The target is an RNA-binding protein from Hyphomicrobiales, possibly a single domain of a longer chain. Its site consists of strands bearing small, largely nonpolar side chains, bordered by loops with several charged residues and by parts of helices.

Target sequence: MAVRQRLDKWLWFARVASSRSLAARLVAEGHVRLNARRVETPAKPVQPGDVLTIALERQVRVLKILAPGTHRGGFPEASLLFEDLTSRSQS

Starting binder, a helical miniprotein of 90 residues: MSEGELEEAARRRREFLRNVLIIFRTFGDDPDLARRRYRRLARNYLRSGGRISREDLELVSALAEKLKEDPESAVRGMEEILRRAERAAQ

Co-folded model of the target and the binder:
């Protein structure tokens, strides 16, 4: 069965957001799309295979979820949670 | 400016344009939000020393204003701008 995790929590584990409150705010303010669709509920369940588009202050990130987070590790551990699709053309 | 610096500036410009295209494609269903995110992205790009001709910046800005009435045309226009920038790198 697919493991589901709160979107705001996942963003924090993946080090997309520096705090859980920032992660929740990004979602609530409509700066995240889930599979190209609106999501404004920070608690929205996400799972492996989902694609997020995140409009940050200085960049846009497009991330395919690979796994839920279990703790907030360093960047190498966070990078295992997603495949970064932002700059991939033809991929 | 050195040749390496010119290539880096051009690469940063293509990255900026690609990010704008993603904004138009993904957030175009909320044109006001998309324009706000575009303006923030553009401001940060320029403040960081990013380079773009006035003509291109005006064109991108006009496409952002078009998102509400004709999002597909805005996306196609943005795709053409990016394609031109990518050809110039060859």
């Amino acid at each position: 069965m697919a493991v589901r995790q709160r979107l705001d929590k996942w963003l924090w584990f993946a080090r997309v957001a520096s705090s859980r409150s920032l992660a929740a705010r990004l979602v609530a303010e409509g700066h995240v799309r889930l599979n190209a669709r609106r999501v404004e509920t920070p608690a929205k369940p996400v799972q492996p295979g989902d694609v997020l588009t995140i409009a940050l202050e200085r960049q846009v990130r497009v991330l395919k979820i690979l796994a839920p987070g279990t703790h907030r590790g360093g960047f190498p551990e966070a990078s295992l949670l997603f495949e970064d699709l932002t700059s991939r053309s033809q991929s | 400016m050195s040749e390496g610096e010119l290539e880096e500036a051009a690469r940063r410009r293509r990255e900026f344009l690609r990010n704008v295209l993603i904004i138009f494609r993904t957030f175009g269903d909320d044109p006001d939000l998309a324009r706000r995110r575009y303006r923030r992205l553009a401001r940060n790009y320029l403040r960081s020393g990013g380079r773009i001709s006035r003509e291109d910046l005006e064109l991108v800005s006009a496409l952002a204003e078009k998102l509400k009435e004709d999002p597909e045309s805005a996306v196609r226009g943005m795709e053409e701008i990016l394609r031109r920038a990518e050809r110039a790198a060859q």

All structures and binding effects described here are model predictions, and experiments might show something different.

The first variant combined Arg18Leu in helix 1 of the binder with Leu41Phe in helix 2. Arg18 had only grazed the target's Thr86, while Leu41 had rested on its Arg58 and Gln59. The pair was predicted to be strongly deleterious. No reliable bound structure emerged, and the loss could not be assigned to either mutation alone.

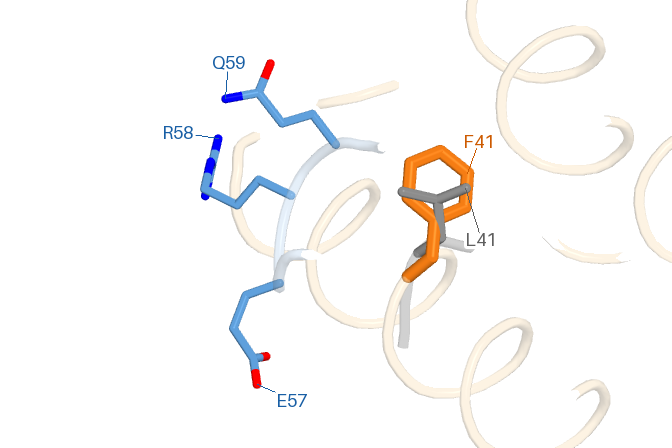
Leu41Phe is overlaid on the earlier pose, with the old side chain in gray, the new one in orange and target Glu57, Arg58 and Gln59 in blue. Throughout, dashed lines are the polar contacts of just the one model drawn; the description keeps to bonds found in a majority of the models.

Asn44Asp, again made in the starting design, altered a helix 2 residue that hydrogen-bonded to the backbone of target Glu57 and lay against Arg58. The result was a large predicted loss, and the binder could not be placed with confidence. Aspartate lacks the hydrogen-bond donor of asparagine, and its negative charge may also have been unwelcome beside Glu57.

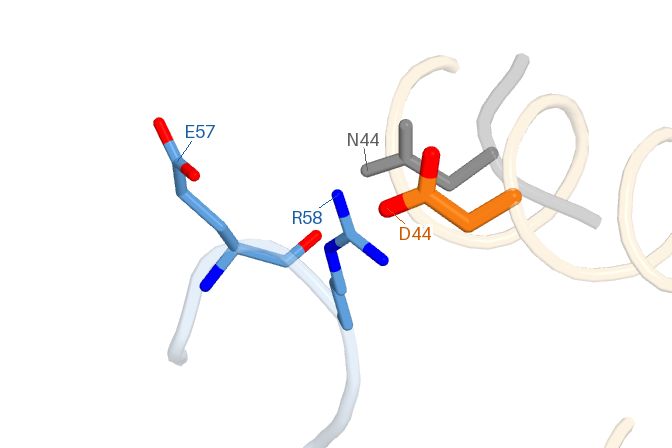
Asn44Asp is shown with target Glu57 and Arg58.

Ile22Trp enlarged a helix 1 side chain that sat on the target's Val60 and Val62. This was computed to be highly unfavorable. With no dependable pose to inspect, a plausible inference was that the indole ring was too bulky to fit between the helix and the strand.

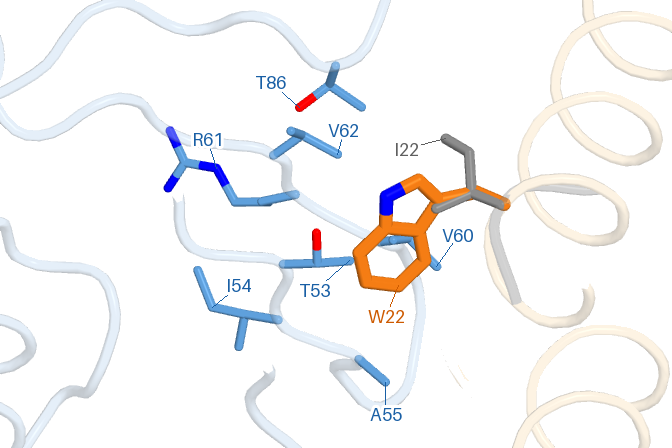
Ile22Trp is overlaid on the earlier pose near target Thr53, Val60 and Val62.

Ile23Trp and Thr26Trp were introduced together in helix 1, where Ile23 touched target Val60 and Thr26 touched target Arg33 and Thr53. A large loss was predicted. The complex was left uncertain; either ring, or both, could have held the helix away from the strands.

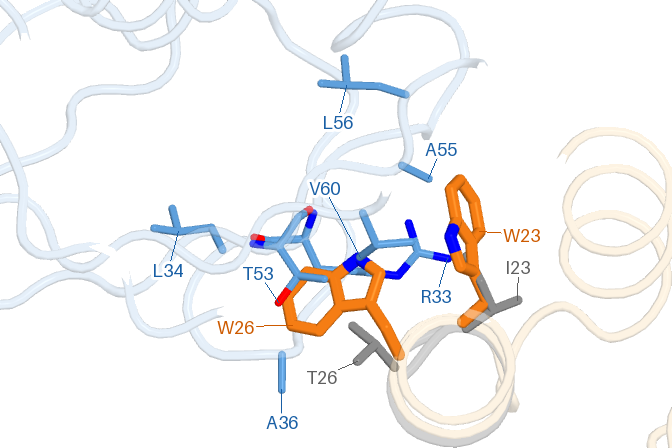
Ile23Trp and Thr26Trp are overlaid on the earlier pose beside target Arg33, Thr53, Ala55 and Val60.

Ile23Tyr changed only the first of those positions, the one against target Val60. It was predicted to be strongly deleterious and gave no trustworthy pose. An aromatic residue at this position alone was thus enough to upset the modelled complex, probably through crowding.

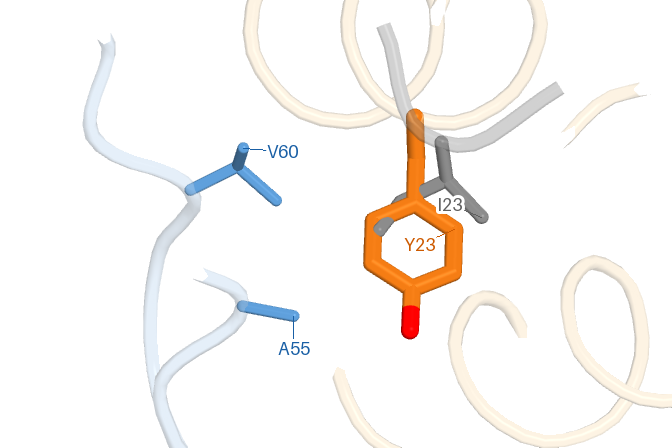
Ile23Tyr is shown with target Ala55 and Val60.

Asn19Ser shortened another helix 1 neighbor of target Val60. The mutation was computed to be favorable, and this variant replaced the starting design as the best design so far. Ser19 still lay against Val60, so the contacts did not explain the gain, although a smaller side chain may have fitted more easily.

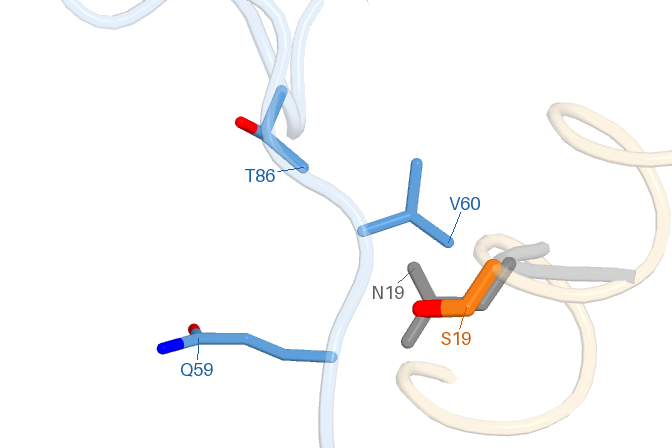
Asn19Ser is shown with target Gln59, Val60 and Thr86.

With Ser19 in place, Ile22Val trimmed a carbon from the residue that spanned target Val60 and Val62. A predicted loss followed, and Ile22 was retained. Val22 reached only Val60; elsewhere, binder Leu33 gained contact with target Gly30, and binder Asp29 lost its salt bridge to target Arg38. Together with the tryptophan result, this suggested that position 22 needed enough size to cover both valines, but not much more.

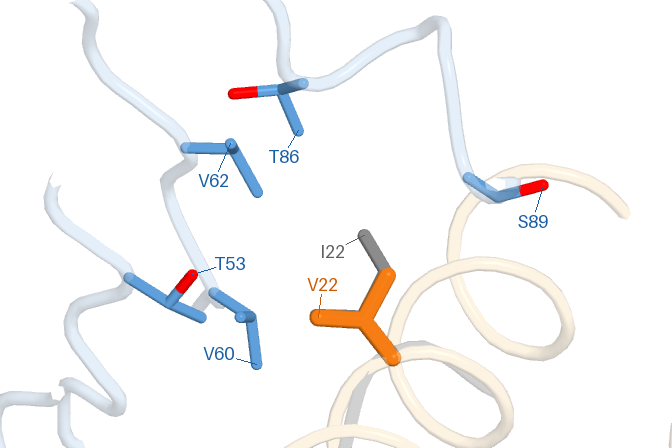
Ile22Val is shown near target Thr53, Val60 and Val62.

Asp29Leu removed the charge from a binder loop residue that formed salt bridges with target Arg33 and Arg38. It was computed to be very unfavorable, with no well-defined binding mode. Leucine resembles aspartate in shape, so the likely cause was the loss of a negative partner for the arginines.

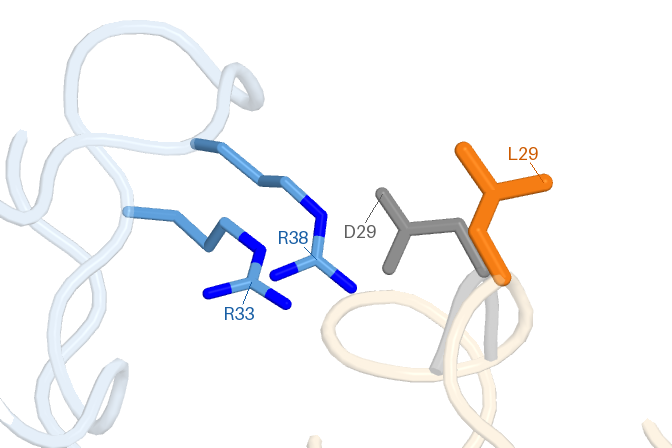
Asp29Leu is overlaid on the earlier pose beside target Arg33 and Arg38.

In helix 2, Arg40His replaced a residue that lay along target Glu57 and formed a salt bridge with it. The change was predicted to be neutral and was not carried forward. His40 scarcely reached Glu57. The binder also lost the contacts of Arg37 with target His31 and Leu41 with target Arg58, along with the hydrogen bond from Asn44 to the Glu57 backbone. These losses made the neutral outcome hard to explain, though exposed salt bridges often contribute little because water competes for both charges.

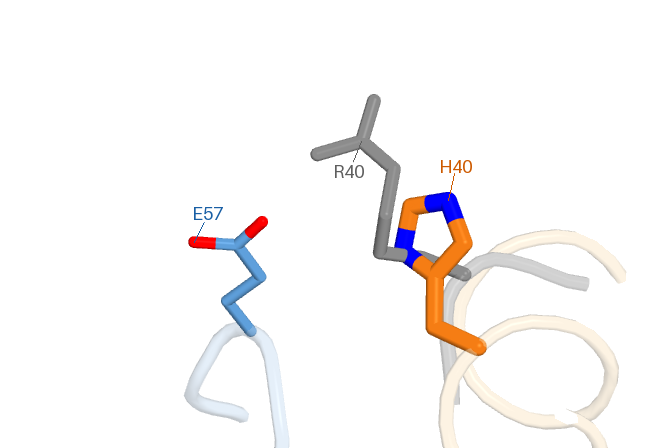
Arg40His is shown with target Glu57.

Leu33His changed a helix 2 residue that only brushed the target's Glu29, Gly30, His31 and Arg33. It was predicted to be beneficial and joined Ser19 in the best design so far. His33 settled against Gly30 and hydrogen-bonded to its backbone, which glycine leaves unusually accessible. That bond may have outweighed what the binder gave up: the contact of Phe27 with target Thr53, the salt bridge from Asp29 to target Arg38, and the hydrogen bond from Arg37 to the backbone of target Leu56.

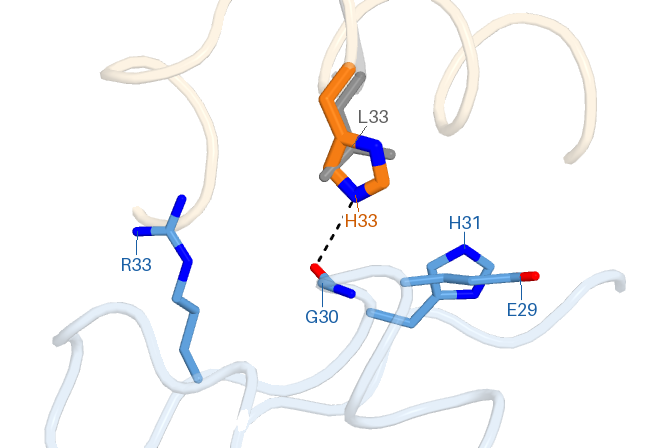
Leu33His is shown with target Glu29, Gly30, His31 and Arg33.

Thr26Val exchanged a hydroxyl for a methyl group in a residue that touched target Arg33 and Thr53 and hydrogen-bonded to Arg33 through its own backbone. There was no appreciable predicted gain or loss, so Thr26 stayed. Valine kept the same interactions, implying that shape mattered more here than the hydroxyl.

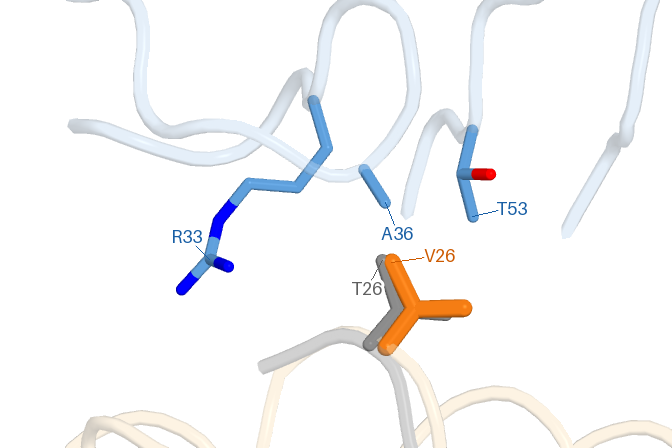
Thr26Val is shown with target Arg33, Ala36 and Thr53.

Arg37Ile replaced a helix 2 residue that hydrogen-bonded to target His31 and leaned on both His31 and Ala55. This brought a large predicted gain, and the variant became the best design so far. Ile37 covered the same residues without the hydrogen bond. Binder Ser19 acquired a hydrogen bond to the backbone of target Val60, while binder Asn44 lost contact with target Arg58. A compact hydrocarbon probably suited the histidine ring and alanine methyl better than a flexible, charged chain that is costly to bury.

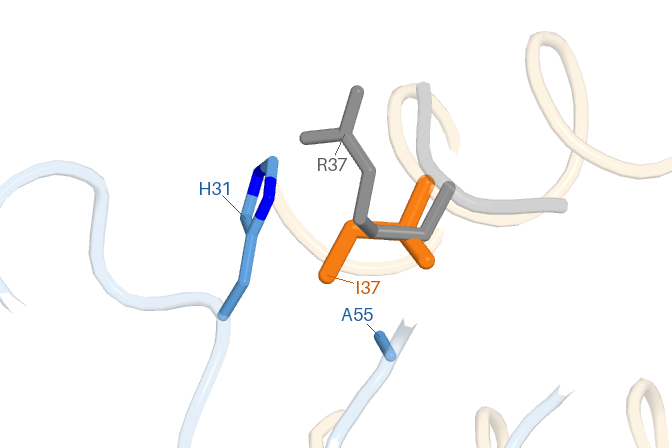
Arg37Ile is shown with target His31 and Ala55.

Arg18Gln and Arg40Tyr came next, as a pair. By then Arg18 rested on target Thr86 and Ser87, and Arg40 retained its salt bridge with target Glu57. The combination was predicted to be strongly deleterious, and no convincing complex was obtained. Because histidine had been tolerated at position 40, the missing salt bridge alone seemed an unlikely cause, but the bulk of tyrosine could not be separated from the removal of Arg18.

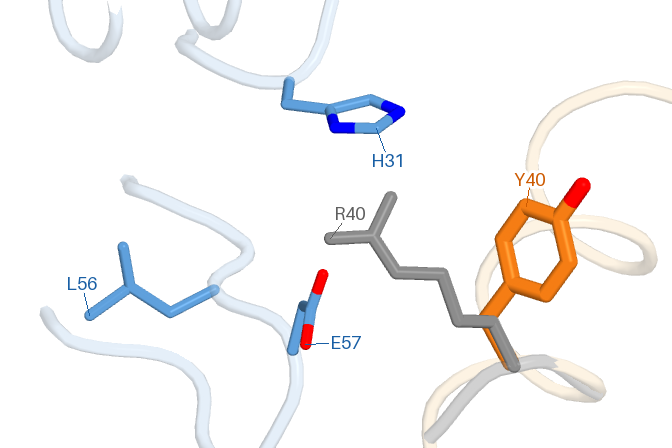
Arg40Tyr is overlaid on the earlier pose near target His31, Leu56 and Glu57.

Asp29Glu lengthened the binder's acidic loop residue, which at this stage paired only with target Arg33. It was computed to be unfavorable and was set aside. Glu29 formed salt bridges with both Arg33 and Arg38, while binder Arg40 traded its salt bridge with target Glu57 for a hydrogen bond to target His31. The contacts gave no clear reason for the loss; the longer chain may have been costlier to hold in place.

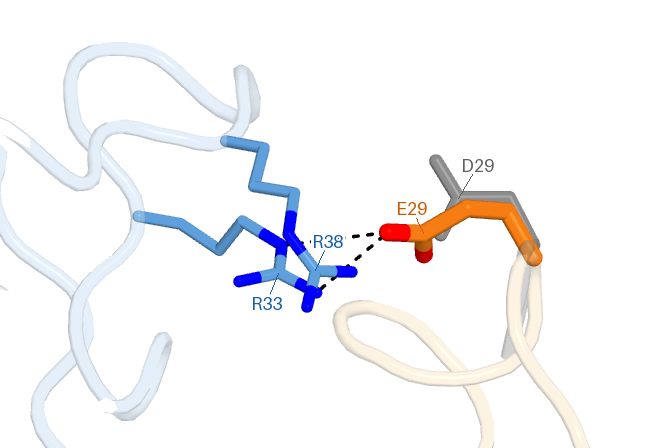
Asp29Glu is shown with target Arg33 and Arg38.

Ile22Phe and Leu41Tyr put aromatic rings where isoleucine had met target Val60 and Val62 and leucine had met target Arg58 and Gln59. The predicted loss was large, and the binder's placement was unresolved. Crowding would fit the earlier variants with aromatics at these positions, though neither mutation was tested alone.

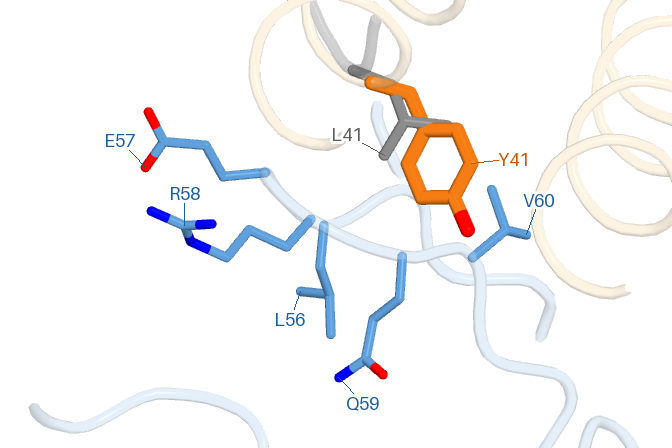
Leu41Tyr is shown with target residues Leu56 through Val60.

Leu21Ala and Ile23Leu were combined in helix 1, where Leu21 had no consistent contact with the target and Ile23 lay on its Val60. The pair was predicted to be beneficial, and both mutations were kept. Ala21 only grazed target Gln90, and Leu23 touched Val60 more lightly than isoleucine had. The contacts did not account for the gain, and neither mutation could be credited separately.

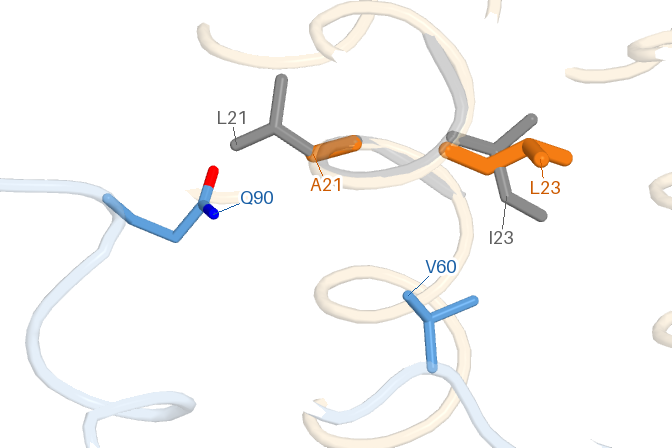
Leu21Ala and Ile23Leu are shown with target Val60 and Gln90.

That variant was the best overall, carrying Asn19Ser, Leu21Ala, Ile23Leu, Leu33His and Arg37Ile. It represented a large predicted gain over the starting design, and its interface was modelled with confidence.

Final binder sequence: MSEGELEEAARRRREFLRSVAILFRTFGDDPDHARRIYRRLARNYLRSGGRISREDLELVSALAEKLKEDPESAVRGMEEILRRAERAAQ

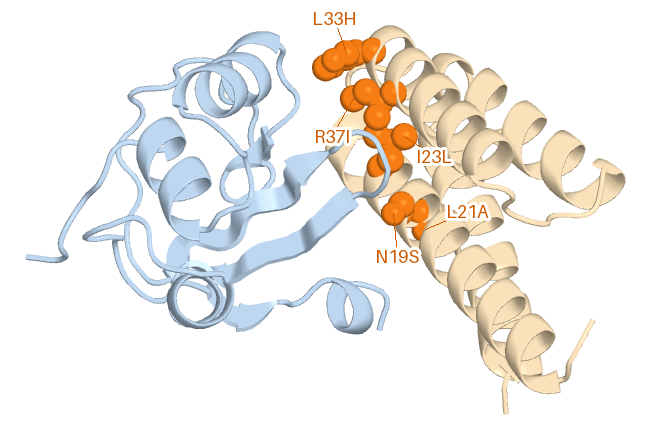
The whole final complex is shown with the target in pale blue, the binder in pale orange and the side chains that differ from the start as orange spheres.

Against this target, the predictions favored a binder that laid modestly sized side chains over the strands. The clearest cases were isoleucine at position 22, spanning target Val60 and Val62, and isoleucine at 37, which shared target His31 and Ala55 with the binder's unvaried Phe27. A small serine was preferred at 19, beside the Val60 backbone. Position 23 accepted leucine or isoleucine, and position 26 accepted threonine or valine.

Around that center, the predictions favored specific polar partners: aspartate at 29 for target Arg33, histidine at 33 for the target backbone at Glu29 and Gly30, and asparagine at 44 for the backbone of target Glu57. They argued against bulky aromatics at 22 and 23, valine at 22, leucine or glutamate at 29, and aspartate at 44. Aromatics at 26 and 41, tyrosine at 40 and replacements of Arg18 also warranted caution, although their predicted losses were seen only alongside a second mutation.